Side-chain swaps in a nanobody against a DUF1797 protein

The starting design is a nanobody modelled against a DUF1797 family protein from Bacillaceae, lying along one target strand and reaching across to a helix. All structures and binding outcomes here come from computation, not experiment.

Target sequence: MNQQEVKNILMNLQNKQYIESDITHTFSENNTAVFSVKYLKNDQTFEVIQIETNSLQRFDNVDSAVHCINNLIAK

Starting nanobody: QVQLQESGGGLVQPGGSLRLSCIASGRVFHMFQRGWFRQVPGKERTFVSGIMTSGRMHYYVNSVKGRFTISRDRAKNTVYLQMNSLKPEDTAVYYCAAGPVFSPSYYWGQGTQVTVSS

Predicted structure:
Amino acid sequence: MNQQEVKNILMNLQNKQYIESDITHTFSENNTAVFSVKYLKNDQTFEVIQIETNSLQRFDNVDSAVHCINNLIAK
Amino acid sequence: QVQLQESGGGLVQPGGSLRLSCIASGRVFHMFQRGWFRQVPGKERTFVSGIMTSGRMHYYVNSVKGRFTISRDRAKNTVYLQMNSLKPEDTAVYYCAAGPVFSPSYYWGQGTQVTVSS
Repeated sequence: MNQQEVKNILMNLQNKQYIESDITHTFSENNTAVFSVKYLKNDQTFEVIQIETNSLQRFDNVDSAVHCINNLIAK
Repeated sequence: QVQLQESGGGLVQPGGSLRLSCIASGRVFHMFQRGWFRQVPGKERTFVSGIMTSGRMHYYVNSVKGRFTISRDRAKNTVYLQMNSLKPEDTAVYYCAAGPVFSPSYYWGQGTQVTVSS
């Protein structure tokens, strides 16, 4: 359920349906920020920042970005 | 069908607060995502905040992060948007939305006006 829901949100960033691309979105669990994500349209790349470590990872496809994000919220 | 009704909009000074409510009526599945969008005249409707179906994760466009808080009362079929530290650029019609996880279709409310002006 979370994997498919995260994928739908990322696809909307990619396609600009209801979430603006090129703008960073921050995801929180229990009022604590966990990660942020944006889609760089010109590079066709997702940028995911893990908030705790301030580390940035880039992915050129939705499934890799989803996998990364699900690892950040699993546990 | 699902019907959504927003309330709580109004005129407020910069730095002020408003709390928007969105009550759902009709058949509302627990698997629906809920969210808030806003629209300035002449521009497209843009995302503000969402709450994932599990209720554990909620997300915000960074321009409102730390100022806006989304929450849900499942028993009342109501989603809230607490808006603090309001700025003139937050002026817009605010729409709540509900949609199935596996569909891009959304049900929309009719909107509530928020105006931030000195």

Numbering is sequential along each chain. Binder His58, Tyr60 and Asn62 pair backbone to backbone with target Ser28, Thr26 and Thr24. Binder Met57 and Tyr59 rest on target Phe27, while framework Phe37 and Phe47 meet target Tyr18. On the helix, target Glu5 hydrogen bonds with binder Gln33 and Thr53. Each variant alters the parent sequence, meaning the best nanobody so far.

The first variant has lysine in place of Ser54 and glycine in place of Arg56, both in CDR2. The serine grazes target Asn2, and the arginine brushes target Ser28, Glu29 and Asn30. Predicted binding is much weaker, and no reliable pose emerges. Such light contacts do not explain the loss.

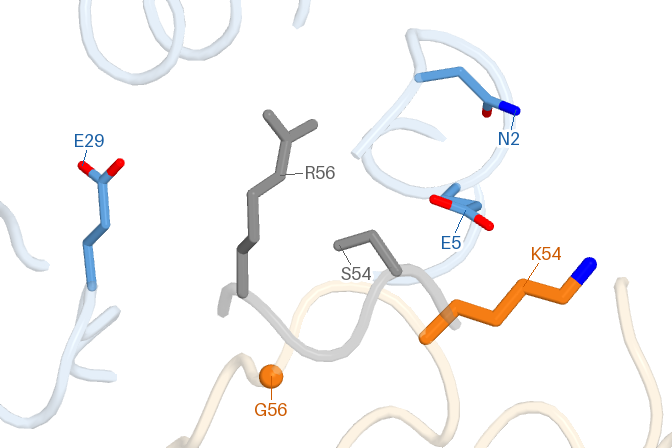
Lysine in place of Ser54 and glycine in place of Arg56, with old side chains gray, new ones orange, and target Asn2, Glu5 and Glu29 blue. These views use one predicted model apiece and draw its polar contacts as dashes; the discussion ignores those that don't recur across predictions.

Next comes threonine in place of His58, whose backbone pairs with target Ser28. The modelled interaction gets much stronger, and this becomes the parent sequence. The pairing persists, binder Arg56 gains a hydrogen bond to the backbone of target Ile73, and binder Tyr59 reaches target His25. Threonine favors extended strands and may settle its neighbors into place.

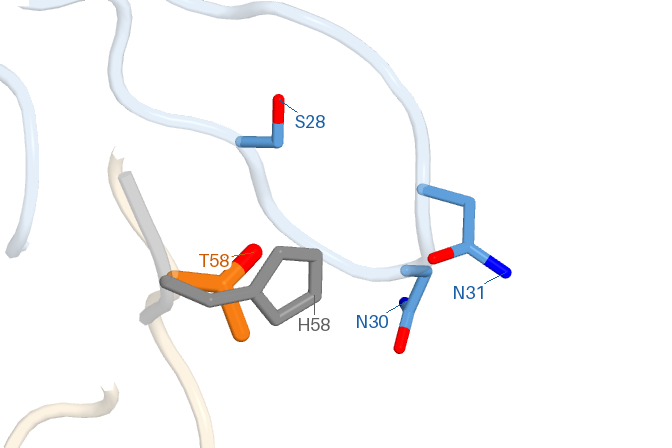
Threonine in place of His58, with target Ser28, Asn30 and Asn31.

Methionine in place of Gln33, a CDR1 residue touching target Glu5, comes with glutamine in place of Thr58, opposite target Ser28. The predicted effect is strongly negative, with no dependable pose. Losing threonine's strand preference may contribute, but the swaps cannot be separated.

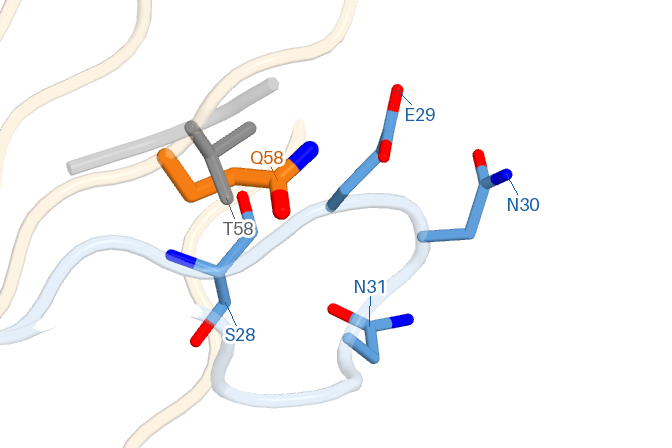
Glutamine in place of Thr58, with target Ser28 through Asn31.

Another variant puts phenylalanine in place of Arg56, which now forms a salt bridge with target Glu29 and bonds to target Ile73. It is expected to be a much weaker binder. The ring only skims target Ser28 through Asn30, the pose shifts, and binder Thr53 loses target Glu5. Arginine's polar links probably steady this parent's pose.

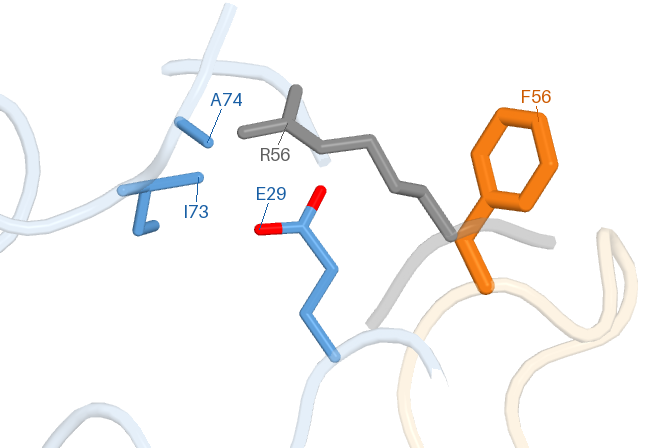
Phenylalanine in place of Arg56, with target Glu29, Ile73 and Ala74.

Isoleucine in place of Met52 changes a CDR2 side chain nestled among target Glu5, Ile9, Phe27 and Ile73. Predicted binding is weaker. Isoleucine touches only target Met1, and binder Arg56 loses its polar links. In this pose, the shorter, branched chain seems unable to match methionine's reach.

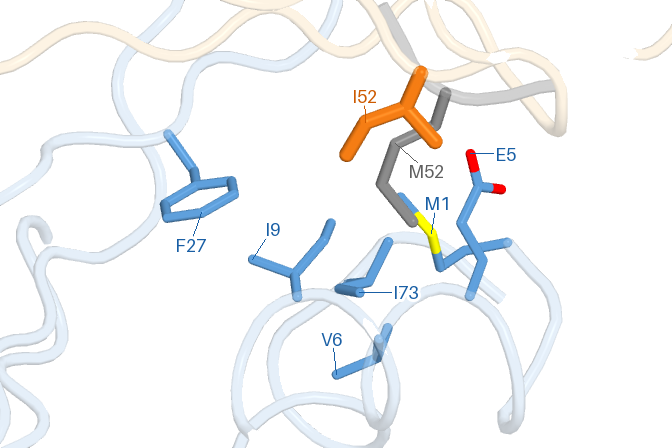
Isoleucine in place of Met52, with target Met1, Glu5, Ile9, Phe27 and Ile73.

Leucine goes in place of Met57, which spans target Phe27, Ser28, Glu29 and Ile73. The swap is predicted to be deleterious. Leucine retains only target Glu29 and Ile73, suggesting that a flexible, unbranched chain follows this surface better.

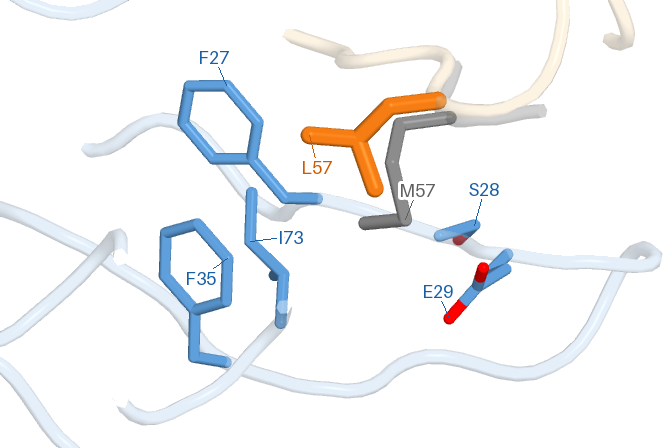
Leucine in place of Met57, with target Phe27, Ser28, Glu29 and Ile73.

Valine in place of Thr58 exchanges a hydroxyl for a methyl opposite target Ser28. The modelled interaction gets weaker. Backbone pairing survives, but binder Arg56 loses target Ile73 and binder Tyr59 loses target His25. Since both side chains branch alike, the hydroxyl probably matters, although it makes no evident bond to the target.

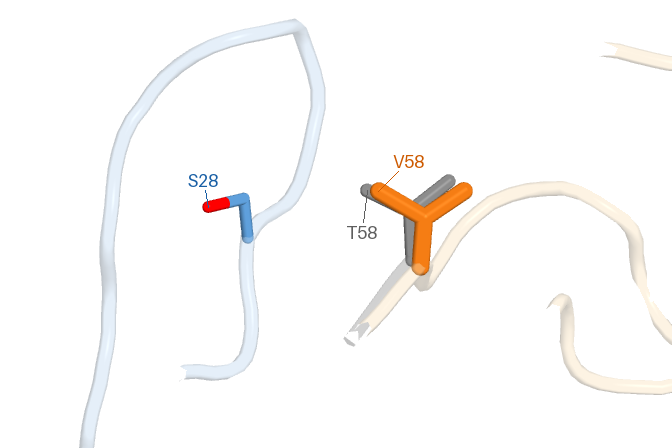
Valine in place of Thr58, with target Ser28.

The next variant has asparagine in place of Thr53, which bonds to target Glu5, and phenylalanine in place of Tyr59, which lies against target Ile9, His25 and Phe27. Predicted binding is much weaker, and the nanobody cannot be placed with confidence. Disturbed bonding to target Glu5 or the missing tyrosine hydroxyl could be responsible.

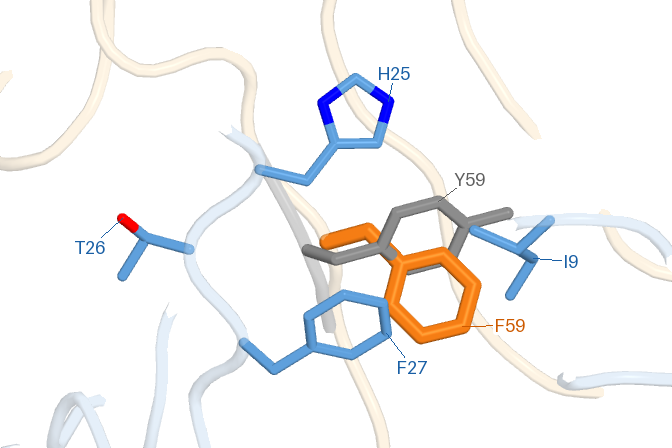
Phenylalanine in place of Tyr59, overlaid on the parent pose with target Ile9, His25 and Phe27.

Threonine in place of Gln33, isoleucine in place of Met52 and serine in place of Thr53 all alter residues touching target Glu5. The predicted effect is negative. All still contact that glutamate, but the pose shifts and position 52 loses target Ile9, Phe27 and Ile73. Hydrogen bonds from the new threonine and serine apparently do not compensate.

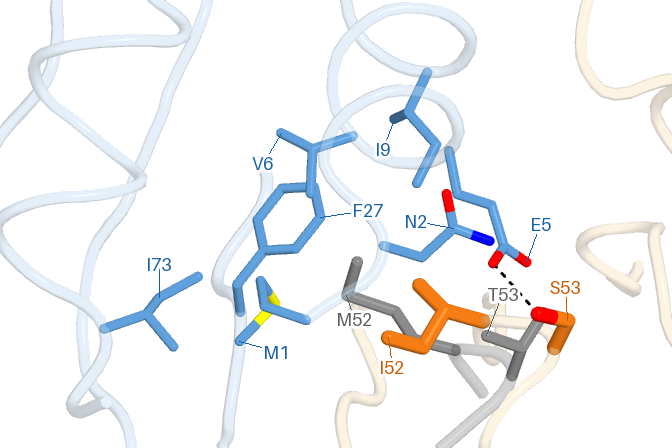
Isoleucine in place of Met52 and serine in place of Thr53, with target Glu5, Ile9, Phe27 and Ile73.

Proline in place of Met52 arrives with aspartate in place of Ser54 and serine in place of Arg56. Met52 covers the patch around target Ile9, Ser54 has no lasting contact, and Arg56 pairs with target Glu29. This combination is predicted to be highly deleterious, leaving no credible pose. Lost packing, a lost salt bridge or proline's constrained backbone could each contribute.

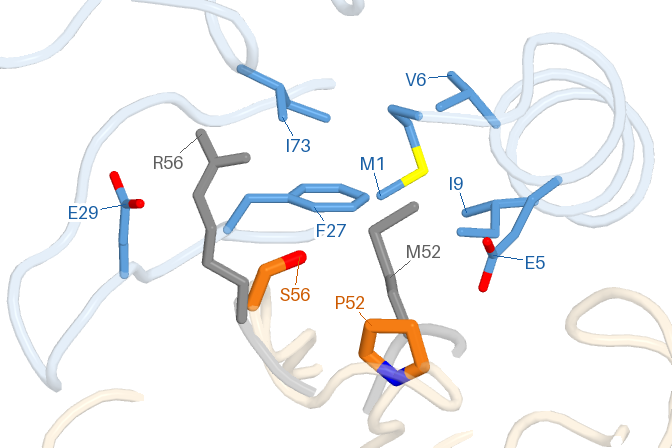
Proline in place of Met52 and serine in place of Arg56, overlaid on the parent pose with target Ile9, Phe27, Glu29 and Ile73.

Isoleucine in place of Met52 now joins serine in place of Thr58 and glutamate in place of Ser105. The first two sites meet the target's Ile9 patch and Ser28, while the third, in CDR3, has no steady partner. The modelled interaction gets much weaker, and the pose is uncertain. Serine keeps a hydroxyl but lacks branching, which may compound poorer packing at position 52.

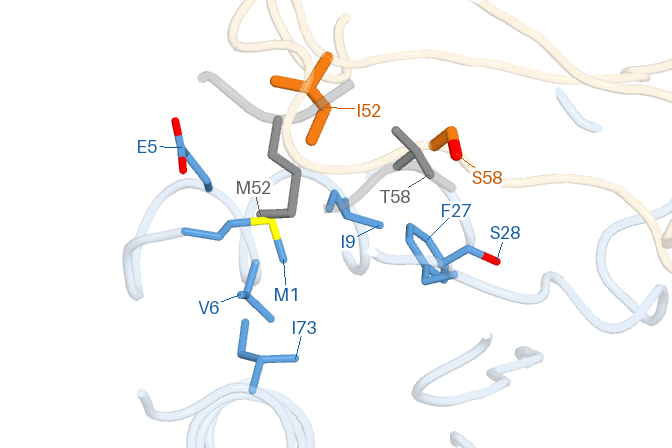
Isoleucine in place of Met52 and serine in place of Thr58, with target Ile9, Phe27, Ser28 and Ile73.

Histidine in place of Met57 brings a polar ring to the site covering target Phe27 through Glu29 and Ile73. This variant is expected to be a weaker binder. The pose moves and histidine touches only target Met1, consistent with this site preferring a pliable, nonpolar chain.

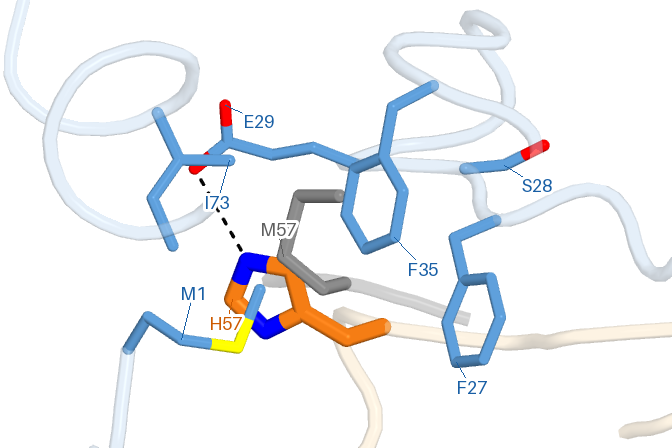
Histidine in place of Met57, with target Met1, Phe27, Glu29 and Ile73.

Arginine in place of Met52, histidine in place of Arg56 and leucine in place of Tyr59 come together. Met52 and Tyr59 share target Ile9 and Phe27, while Arg56 engages target Glu29. The predicted effect is strongly negative, with no trustworthy pose. A charge in the hydrophobic patch is one plausible cause.

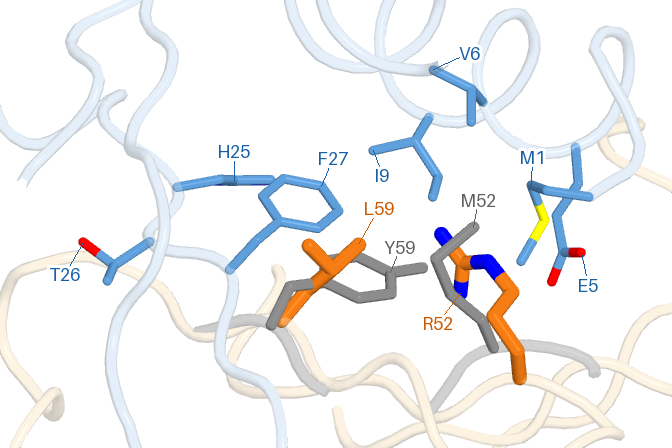
Leucine in place of Tyr59 and arginine in place of Met52, overlaid on the parent pose with target Ile9, His25 and Phe27.

Glycine in place of Thr53, arginine in place of Thr58 and isoleucine in place of Tyr59 change partners of target Glu5, Ser28 and Phe27, respectively. Predicted binding is far weaker. No clear pose forms, perhaps because the helix and strand contacts are disturbed at once.

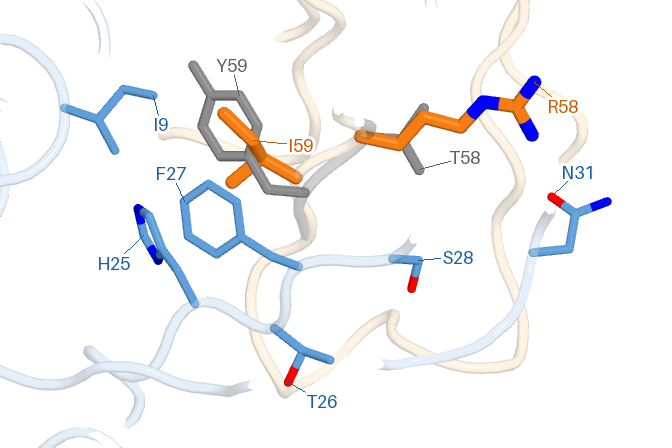
Isoleucine in place of Tyr59 and arginine in place of Thr58, overlaid on the parent pose with target Ile9, His25, Phe27 and Ser28.

Asparagine in place of Arg56, the partner of target Glu29 and Ile73, accompanies isoleucine in place of Tyr59, which touches target Ile9, His25 and Phe27. The modelled interaction gets weaker. Isoleucine keeps those neighbors, but asparagine merely brushes the target. The missing salt bridge and hydrogen bond may explain the loss, though neither swap is tested alone.

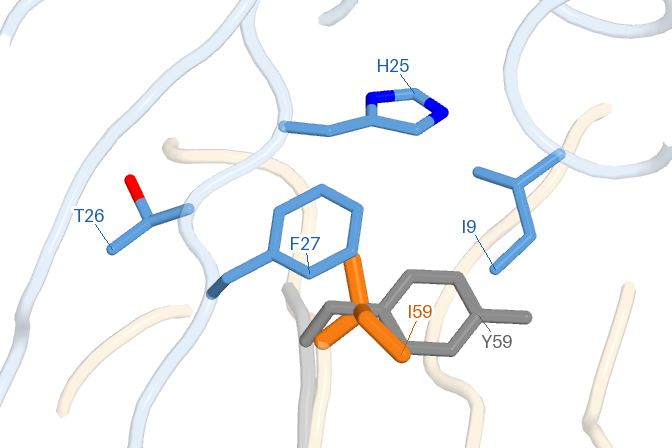
Isoleucine in place of Tyr59, with target Ile9, His25 and Phe27.

Isoleucine in place of Met52, on the target's Ile9 patch, is combined with two CDR3 swaps: glutamine in place of Gly99, which has no stable contact, and alanine in place of Val101, which touches target Asn8. Predicted binding is stronger, and all three enter the parent sequence. In a shifted pose, binder Ile52 meets target Met1 and Ile9, binder Gln99 hydrogen bonds to target Asn12, and the alanine sits free. Binder Thr53 releases target Glu5, while binder Phe32 settles onto target Glu5, Asn8 and Ile9. Since isoleucine alone is unfavorable, the CDR3 swaps probably enable this new fit on the helix.

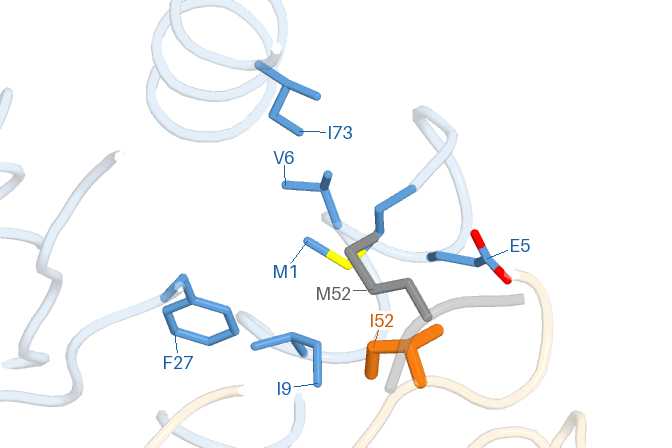
Isoleucine in place of Met52, with target Met1, Glu5, Ile9 and Phe27.

Glutamate in place of Arg56, which now only grazes target Ser28 through Asn30, comes with phenylalanine in place of Pro104, a CDR3 residue without a steady partner. The pair is predicted to be beneficial and is carried forward. Glutamate stays peripheral, phenylalanine lies against target Met11 and Asn15, and binder Arg45 reaches target Tyr18. Added helix packing is a plausible cause, though it is not isolated. Arginine may be dispensable because its salt bridge is already gone.

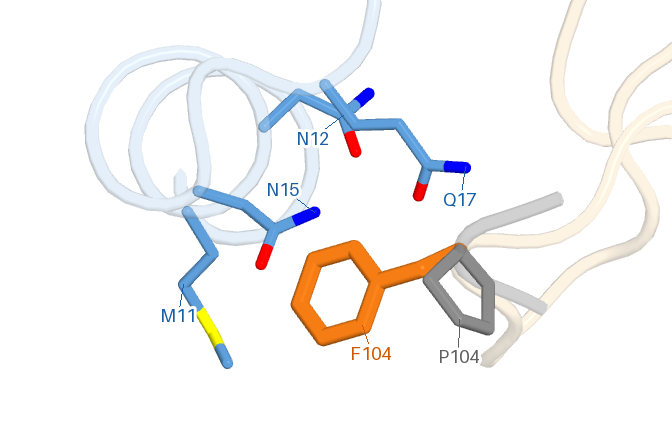
Phenylalanine in place of Pro104, with target Met11, Asn12, Asn15 and Gln17.

Isoleucine goes in place of Ser54, which in this parent hydrogen bonds to target Glu5. The variant is expected to be a much weaker binder and has no reliable pose. Isoleucine's side chain cannot donate that bond and probably crowds the charged carboxylate.

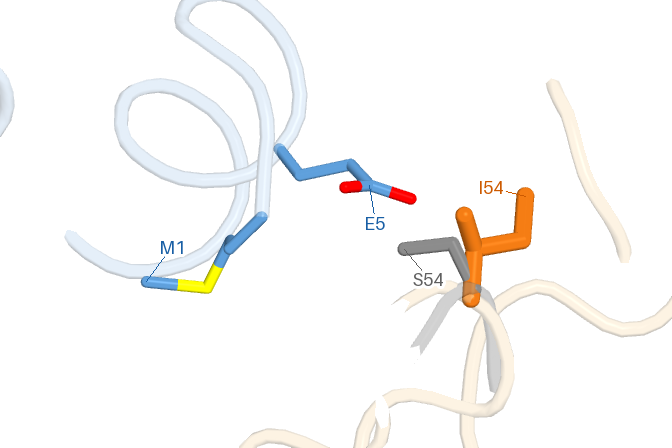
Isoleucine in place of Ser54, overlaid on the parent pose with target Met1 and Glu5.

The best design carries Ile52, Glu56, Thr58, Gln99, Ala101 and Phe104. Its interface is confidently modelled, and its predicted binding is much stronger than the starting design's.

Final nanobody: QVQLQESGGGLVQPGGSLRLSCIASGRVFHMFQRGWFRQVPGKERTFVSGIITSGEMTYYVNSVKGRFTISRDRAKNTVYLQMNSLKPEDTAVYYCAAQPAFSFSYYWGQGTQVTVSS

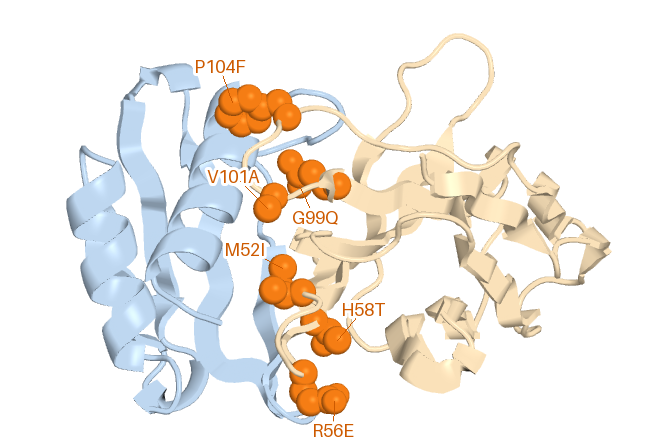
The final complex, with the target pale blue, the binder pale orange and side chains that differ from the start as orange spheres.

The predictions favor a binder that pairs its backbone with target Thr24, Thr26 and Ser28, with small, branched, polar threonine at position 58. Flexible Met57 and aromatic Tyr59 on the binder cover the hydrophobic surface around target Phe27, and framework aromatics surround target Tyr18. Along the helix, the favored design offers a small hydrogen-bond donor to target Glu5, glutamine at 99 to target Asn12, and aromatic packing from positions 32 and 104.

Some predicted preferences depend on the pose: methionine at 52 and arginine at 56 are favored before the helix contacts rearrange, while isoleucine and glutamate are accommodated afterward. The predictions argue against nonpolar bulk at 54, leucine or histidine at 57 and giving up threonine at 58, and, less certainly, against charge or proline at 52.